The target was the Ser/Thr protein kinase RdoA (MazF antagonist) from an unclassified Paenibacillus, possibly represented here by a single domain.

Target sequence: MDRLLDECQYSWYAEDIAIQLYYLLYVFGEDSKSERKVQYELFIKHFEQGYTEDGRHMPEGWKDQLGLFLRLREIIVFVGMHQSWDLSQPDDWTRDFLRDSRMRITKGVSLIDEF

Starting nanobody, numbered sequentially along the chain: EVQLVESGGGLVQPGGSLRLSCAASDYTFSISVMGWYRQAPGKGREFVAAITSGGFTNYADSVKGRFTISRDNSKNTVYLQMNSLRAEDTAVYYCAAVPSSDDPPAYWGQGTQVTVSS

Predicted structure:
Amino acid sequence: MDRLLDECQYSWYAEDIAIQLYYLLYVFGEDSKSERKVQYELFIKHFEQGYTEDGRHMPEGWKDQLGLFLRLREIIVFVGMHQSWDLSQPDDWTRDFLRDSRMRITKGVSLIDEF
Amino acid sequence: EVQLVESGGGLVQPGGSLRLSCAASDYTFSISVMGWYRQAPGKGREFVAAITSGGFTNYADSVKGRFTISRDNSKNTVYLQMNSLRAEDTAVYYCAAVPSSDDPPAYWGQGTQVTVSS
Repeated sequence: MDRLLDECQYSWYAEDIAIQLYYLLYVFGEDSKSERKVQYELFIKHFEQGYTEDGRHMPEGWKDQLGLFLRLREIIVFVGMHQSWDLSQPDDWTRDFLRDSRMRITKGVSLIDEF
Repeated sequence: EVQLVESGGGLVQPGGSLRLSCAASDYTFSISVMGWYRQAPGKGREFVAAITSGGFTNYADSVKGRFTISRDNSKNTVYLQMNSLRAEDTAVYYCAAVPSSDDPPAYWGQGTQVTVSS
């Protein structure tokens, strides 16, 4: 398989992968860092196996690329919730979710920056 | 707006089995992630299992080997097969779904009670 063509294909899919990872970690993931790290590692192993099946290597800087897309997706979701959801009486999950998102957005970090 | 309807909860003896279902309505087939959380009285919400549209599954350590998540895209339905149930599995089980890649965070069902008691 042509390496240049495959890199373009995987680079084009990187946002879609990061979107799945965002929801797995931020919405469905465990609250603890150790459990989120395990979930992240299992997902990345699954993705890497598909990408490297033909002897290719993960692109240089791939983790930074995912971190960037995770930060972008968090901003999109945060803004979307404020535009579309009734936040006057949020339940505990929504309140904690938005508080944590605001903190990460303000600091310019993603969940995976500490892995 | 997506609506989620859970079913399959109930009272079961230790060692028994239950199968939970969650059907999504008013929805495209492009569901990115579906999953299950549970909440026991006096405890925080605990992750149980999730499945992506691509078939990747993830489980909490406490349920690995006993619970199996699956989905039927033709029915827009996610399932949780729960085997070898224990008293500590007693909780309200909530279905969650992300209806598309550009939507806000997951929608939640009303929950279904699972009680494991002799």

All structures and effects on binding described here were computed, and none was measured in an experiment.

## Trial 1: V33I

V33I, in the binder's CDR1, left predicted binding essentially unchanged. Valine had rested against the target's F28. Isoleucine, one carbon larger, kept that contact and also reached target residues Q20, Y23 and L24. Touching more of the surface brought no evident benefit, and the baseline kept V33.

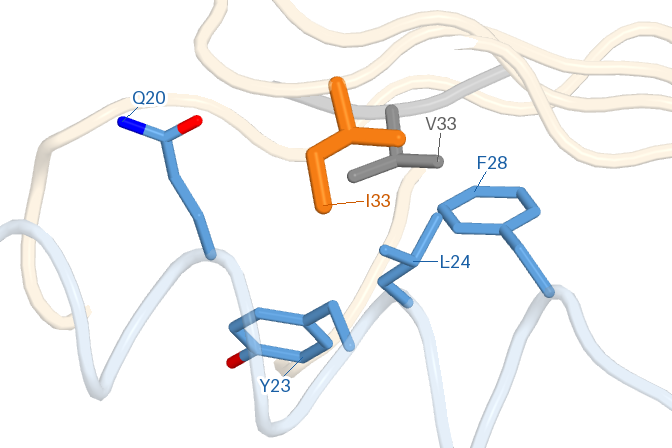
V33I beside target residues Q20, Y23, L24 and F28, with the old side chain in gray, the new one in orange and the target's residues in blue. These views use one predicted model apiece and draw its polar contacts as dashes; the description keeps to bonds found in a majority of the models.

## Trial 2: F56L

With F56L, in CDR2, the modelled interaction got weaker. The phenylalanine had lain against L24, L42, F43 and H46, a largely hydrophobic patch on the target's helices. With leucine, the binder could not be placed reliably, so its new contacts were uncertain. Leucine is also hydrophobic, which suggested that the patch needed the breadth or flat shape of a ring. F56 stayed.

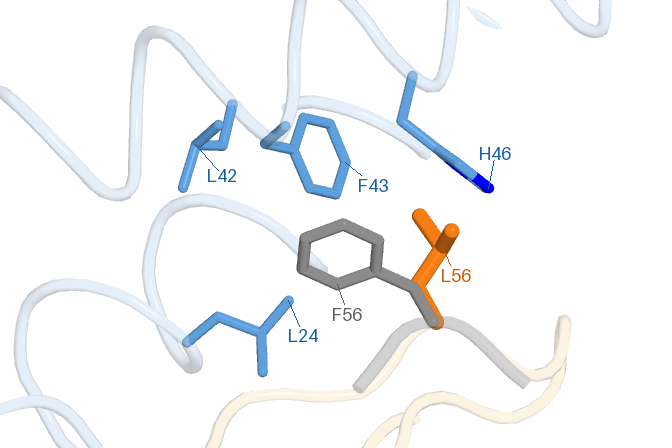
F56L with target residues L24, L42, F43 and H46.

## Trial 3: V33Y

V33Y came out behind in the prediction. Where valine had made a compact contact with the target's F28, tyrosine left the binder without a dependable modelled position. Since isoleucine had been tolerated, the likeliest reading was that this site had room for a small branched side chain but not for a large ring. The change was dropped.

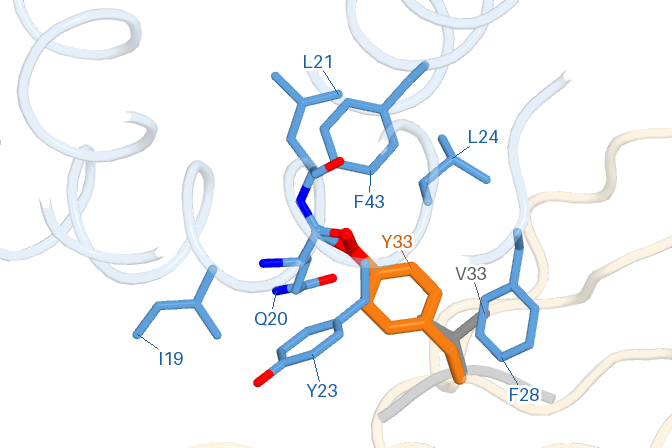
V33Y among target residues I19, Q20, L21, Y23, L24, F28 and F43.

## Trial 4: S101K

The CDR3 change S101K made no appreciable difference to the prediction. The backbone of S101 had formed a hydrogen bond with the target's R73, whereas lysine found no consistent partner. That bond therefore seemed to matter little, and the added positive charge offered nothing in return. The baseline retained serine.

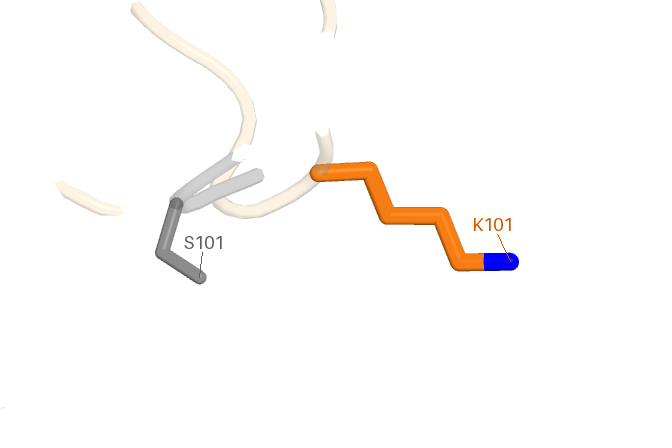
S101K, with the old binder laid onto the new pose and no target residue near enough to be drawn.

## Trial 5: A106W

A106W, further along CDR3, produced a large predicted gain. Alanine had only grazed the target's W85. Tryptophan settled against Y23, V27, W85, W93 and F97, a mostly aromatic cluster on the target. Its broad double ring probably covered nonpolar surface that alanine's methyl group had left unused. This design became the baseline.

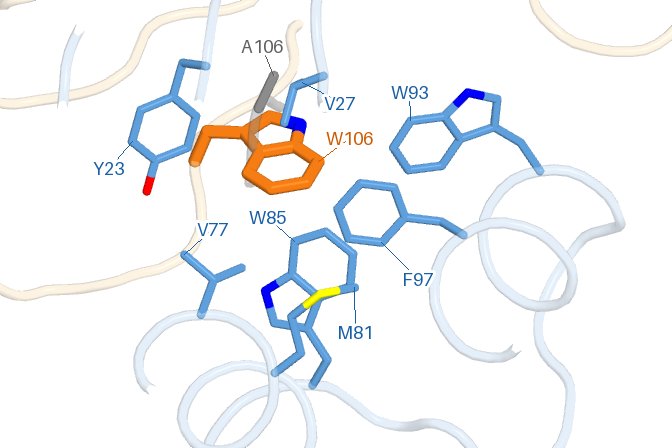
A106W with target residues Y23, V27, V77, M81, W85, W93 and F97.

## Trial 6: T52L

Adding T52L in CDR2 gave a design predicted to bind more tightly. In the baseline, threonine had touched the target's L24, while leucine instead met Q20 and F43. The longer, nonpolar side chain plausibly suited the ring of F43, which the binder's F56 also contacted. Elsewhere, the binder's framework residue Y37 traded side-chain contact with the target's V27 for contact with W93. L52 was carried forward alongside W106.

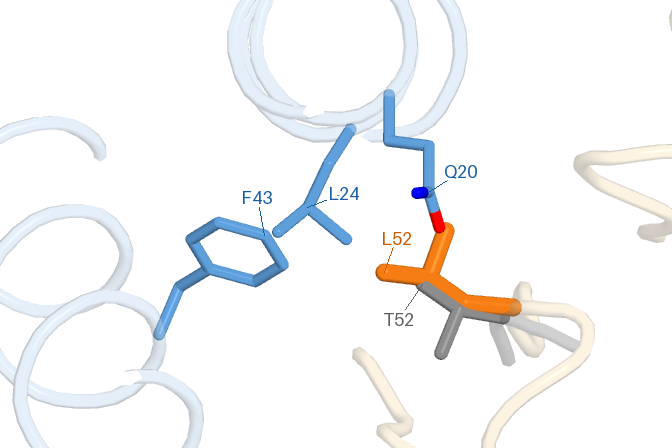
T52L with target residues Q20, L24 and F43.

## Trial 7: W106A

The reversion W106A caused a large predicted loss. In the baseline, the tryptophan had been surrounded by the target's Y23, V27, M81, W85, W93 and F97. With alanine back, the model no longer settled on a trustworthy arrangement of the complex. L52 evidently could not compensate, which supported the view of W106 as an anchor. Tryptophan was retained.

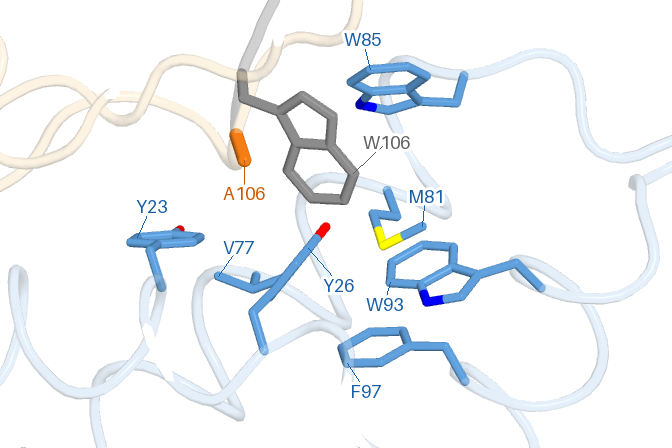
W106A with target residues Y23, Y26, V77, M81, W85, W93 and F97.

## Trial 8: D102R

D102R, in CDR3, weakened the modelled interaction. The aspartate had formed a salt bridge with the target's R73 and leaned on I76, but arginine held no lasting contact. Reversing the charge near R73 presumably turned attraction into repulsion. The neighbouring stretch of the binder's loop also shifted: P104 picked up the target's I76 and V77, while P105 lost G80, M81 and its backbone hydrogen bond to Y23. D102 remained in the baseline.

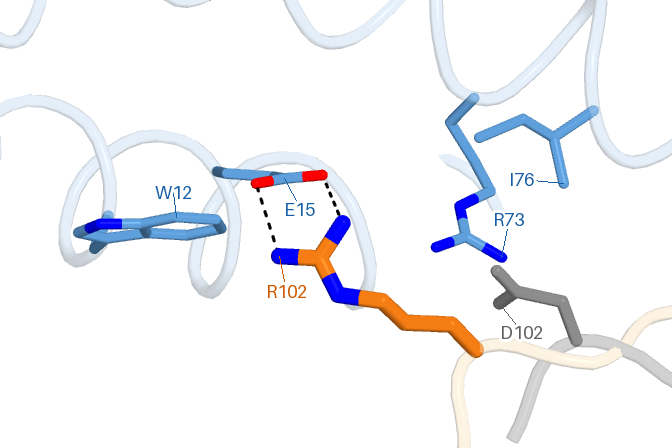
D102R with target residues W12, E15, R73 and I76.

## Trial 9: P104N

P104N, in the same loop, came out ahead in the prediction. Proline had merely brushed the target's S84 and W85. Asparagine sat against S84 and made a hydrogen bond to W85, an option that proline's nonpolar side chain lacked.

Other binder residues gained contacts too. The backbone of D103 bonded to the target's S84, P105 reached V77, and framework residue K64 formed a salt bridge with E35. The benefit may thus have come both from the new polar group and from freeing the loop of a rigid proline. N104 joined L52 and W106 in the baseline.

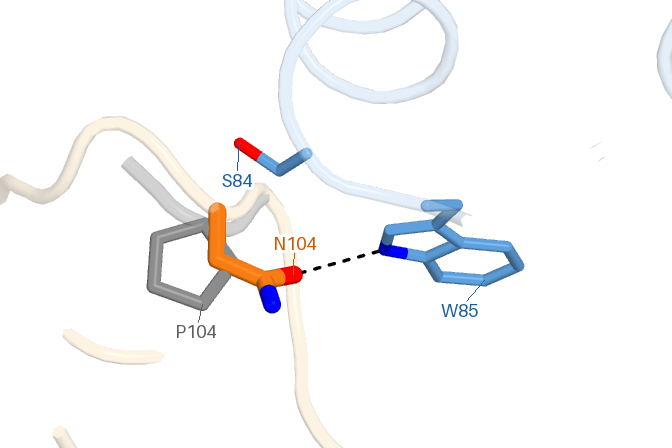
P104N with target residues S84 and W85.

## Trial 10: W106F

The W106F variant was predicted to bind more weakly. Phenylalanine preserved the contacts with the target's Y23, V27, W85 and W93 but fell short of M81 and F97. The binder's D103 and N104 also lost their contacts with S84, and a regained salt bridge between D102 and the target's R73 did not make up the difference. A single ring appeared to fill the site only partly, so W106 stayed.

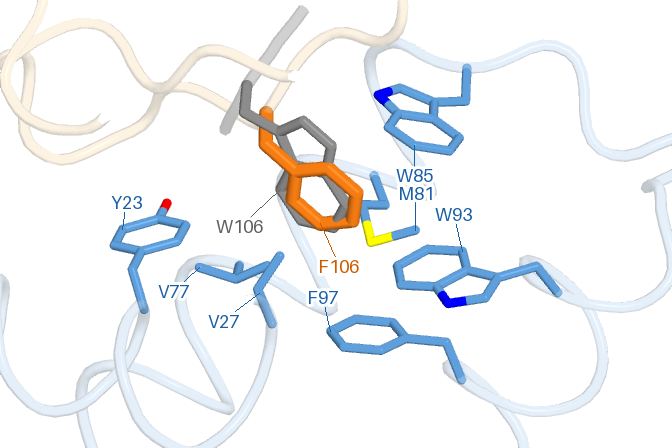
W106F with target residues Y23, V27, V77, M81, W85, W93 and F97.

## Trial 11: W106V

W106V fell far behind the baseline in the prediction. Of tryptophan's partners on the target, valine reached only V27 and W93. The binder's F47 gained contact with the target's E30, but N58 lost its hydrogen bond to the F28 backbone, K64 its salt bridge with E35, and N104 its contact with S84. Taken with the alanine and phenylalanine results, this suggested that hydrophobicity was insufficient without a large aromatic surface. The change was rejected.

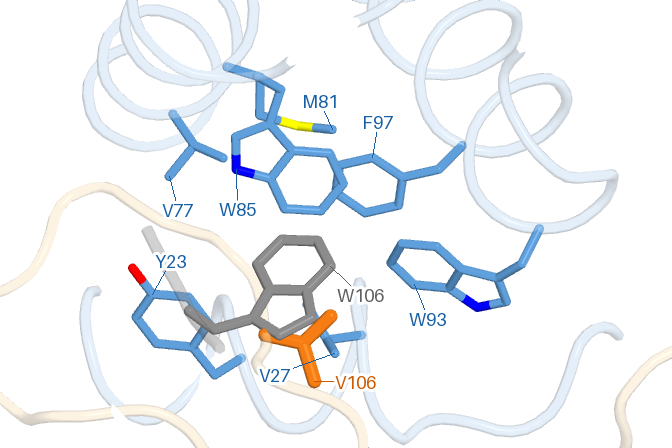
W106V with target residues Y23, V27, V77, M81, W85, W93 and F97.

## Trial 12: D103W

For D103W, in CDR3, the predicted loss was large. The backbone of D103 had been hydrogen-bonded to the target's S84, whereas tryptophan lay against I76 and the bond disappeared. The binder also lost the contact of N104 with S84, that of Y37 with W93, and the salt bridge from K64 to E35. Because the original bond came from the backbone, the bulky ring probably acted indirectly, by reshaping or displacing the loop. D103 was kept.

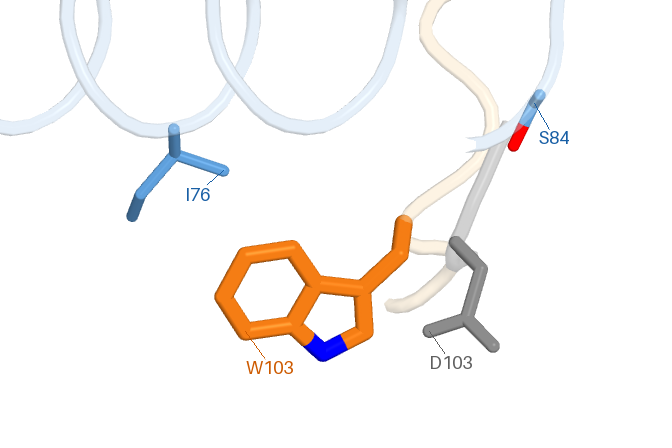
D103W with target residues I76 and S84.

## Trial 13: F56S

The modelled interaction became much weaker with F56S. Serine maintained none of phenylalanine's contacts with the target's L24, L42, F43 and H46. Distant parts of the binder loosened as well, with R45 leaving the target's W93 and both D103 and N104 leaving S84. A small polar group was presumably unable to cover this patch, and the earlier leucine result likewise pointed to a need for the ring. The baseline kept F56.

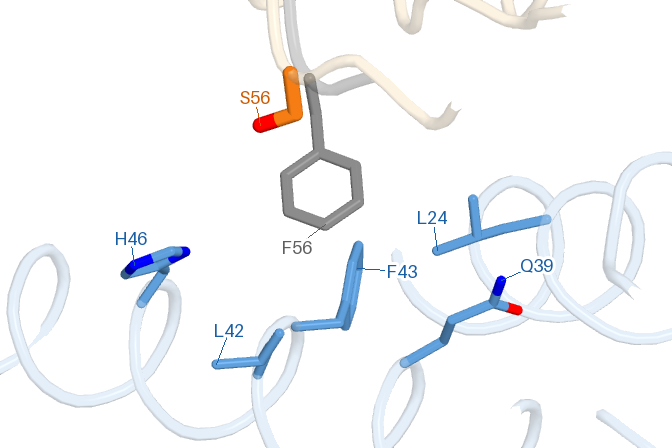
F56S with target residues L24, Q39, L42, F43 and H46.

## Trial 14: D103L

D103L was predicted to bind far more weakly. The backbone hydrogen bond to the target's S84 was lost, and leucine made only glancing contact with G80. The binder's K64 also parted from the target's E35, and W108 from W93. Both hydrophobic replacements at position 103 had now fared badly, so size alone seemed an unlikely explanation. The small, charged aspartate may have favored the loop shape that met S84, and it was retained.

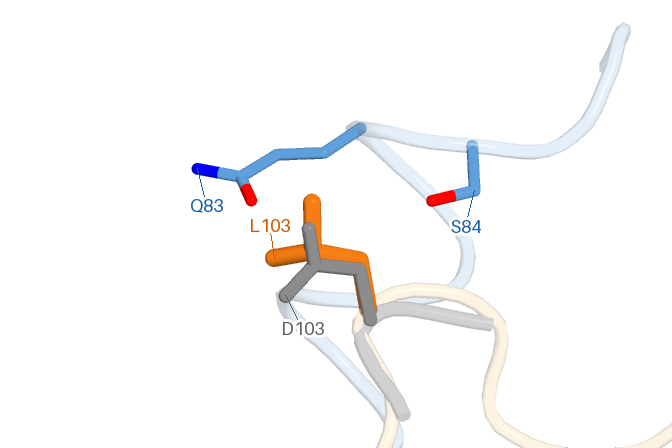
D103L with target residues Q83 and S84.

## Trial 15: V98I

V98I, near the start of CDR3, led to a large predicted loss. Isoleucine touched the same target residues as valine, Y23 and F28, so the local contacts did not explain the result. Further along the binder's loop, however, D103 and N104 both lost their hold on the target's S84. One possibility was that the extra carbon crowded a snug site and nudged the loop away. V98 stayed.

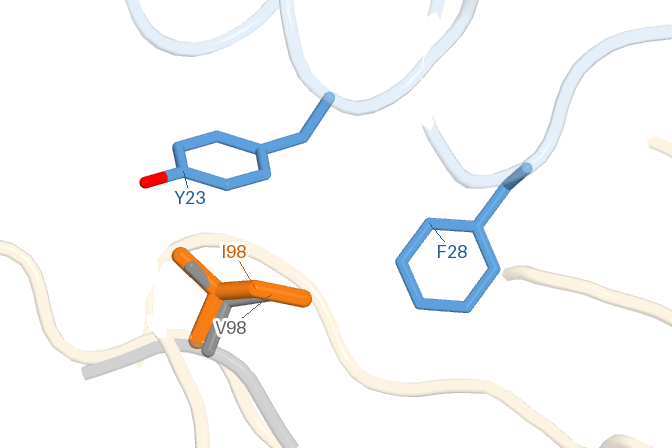
V98I with target residues Y23 and F28.

## Trial 16: V98L

V98L also came out far behind in the prediction. Leucine kept valine's contacts with the target's Y23 and F28, and the losses again appeared elsewhere, this time in the framework. The binder's Y37 left the target's W93, F47 left G29, and D61 lost its backbone hydrogen bond to E30. Two slightly larger side chains of different shape had both been costly, which suggested that there was little spare room here. The baseline was unchanged.

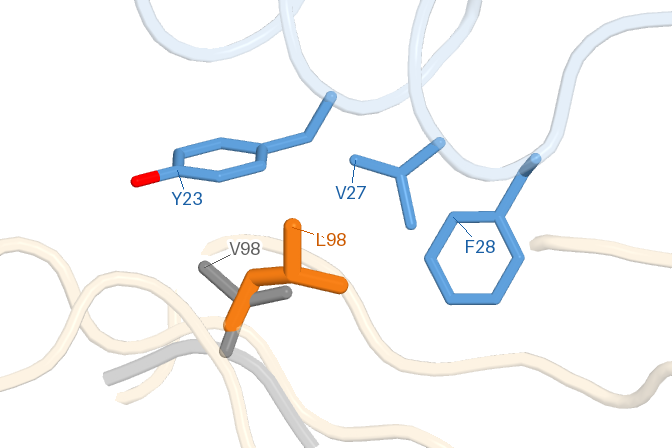
V98L with target residues Y23, V27 and F28.

## The final design

The best design was the one from trial 9, carrying T52L+P104N+A106W. It showed a large predicted gain over the starting nanobody, and its interface was modelled with confidence.

Final sequence: EVQLVESGGGLVQPGGSLRLSCAASDYTFSISVMGWYRQAPGKGREFVAAILSGGFTNYADSVKGRFTISRDNSKNTVYLQMNSLRAEDTAVYYCAAVPSSDDNPWYWGQGTQVTVSS

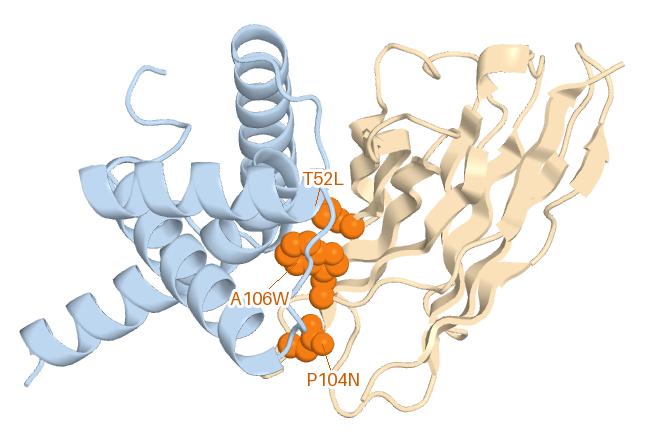
The whole final complex, with the target in pale blue, the binder in pale orange and the side chains that differ from the start as orange spheres.

## What the predictions favored

The predictions favored aromatic anchors on two hydrophobic patches of the target. Tryptophan at binder position 106 best filled the cluster of Y23, V27, M81, W85, W93 and F97. Phenylalanine at 56 covered L24, L42, F43 and H46, with leucine at 52 also reaching F43. Smaller side chains at either anchor gave predicted losses.

The target's F28 was enclosed by the binder's V33, Y37, F47, A50, A96 and V98, and the positions tested there suited compact side chains. Valine was preferred at 98, while 33 accepted valine or isoleucine but not tyrosine. The framework contacts, including those of Y37, R45 and W108 with the target's W93, were never tested directly.

Near the target's S84 and W85, the predictions favored polar residues in CDR3, with aspartate at 103 and asparagine at 104. The changes to avoid were hydrophobic replacements at 103, a positive charge at 102 near the target's R73, and even slight enlargement at 98.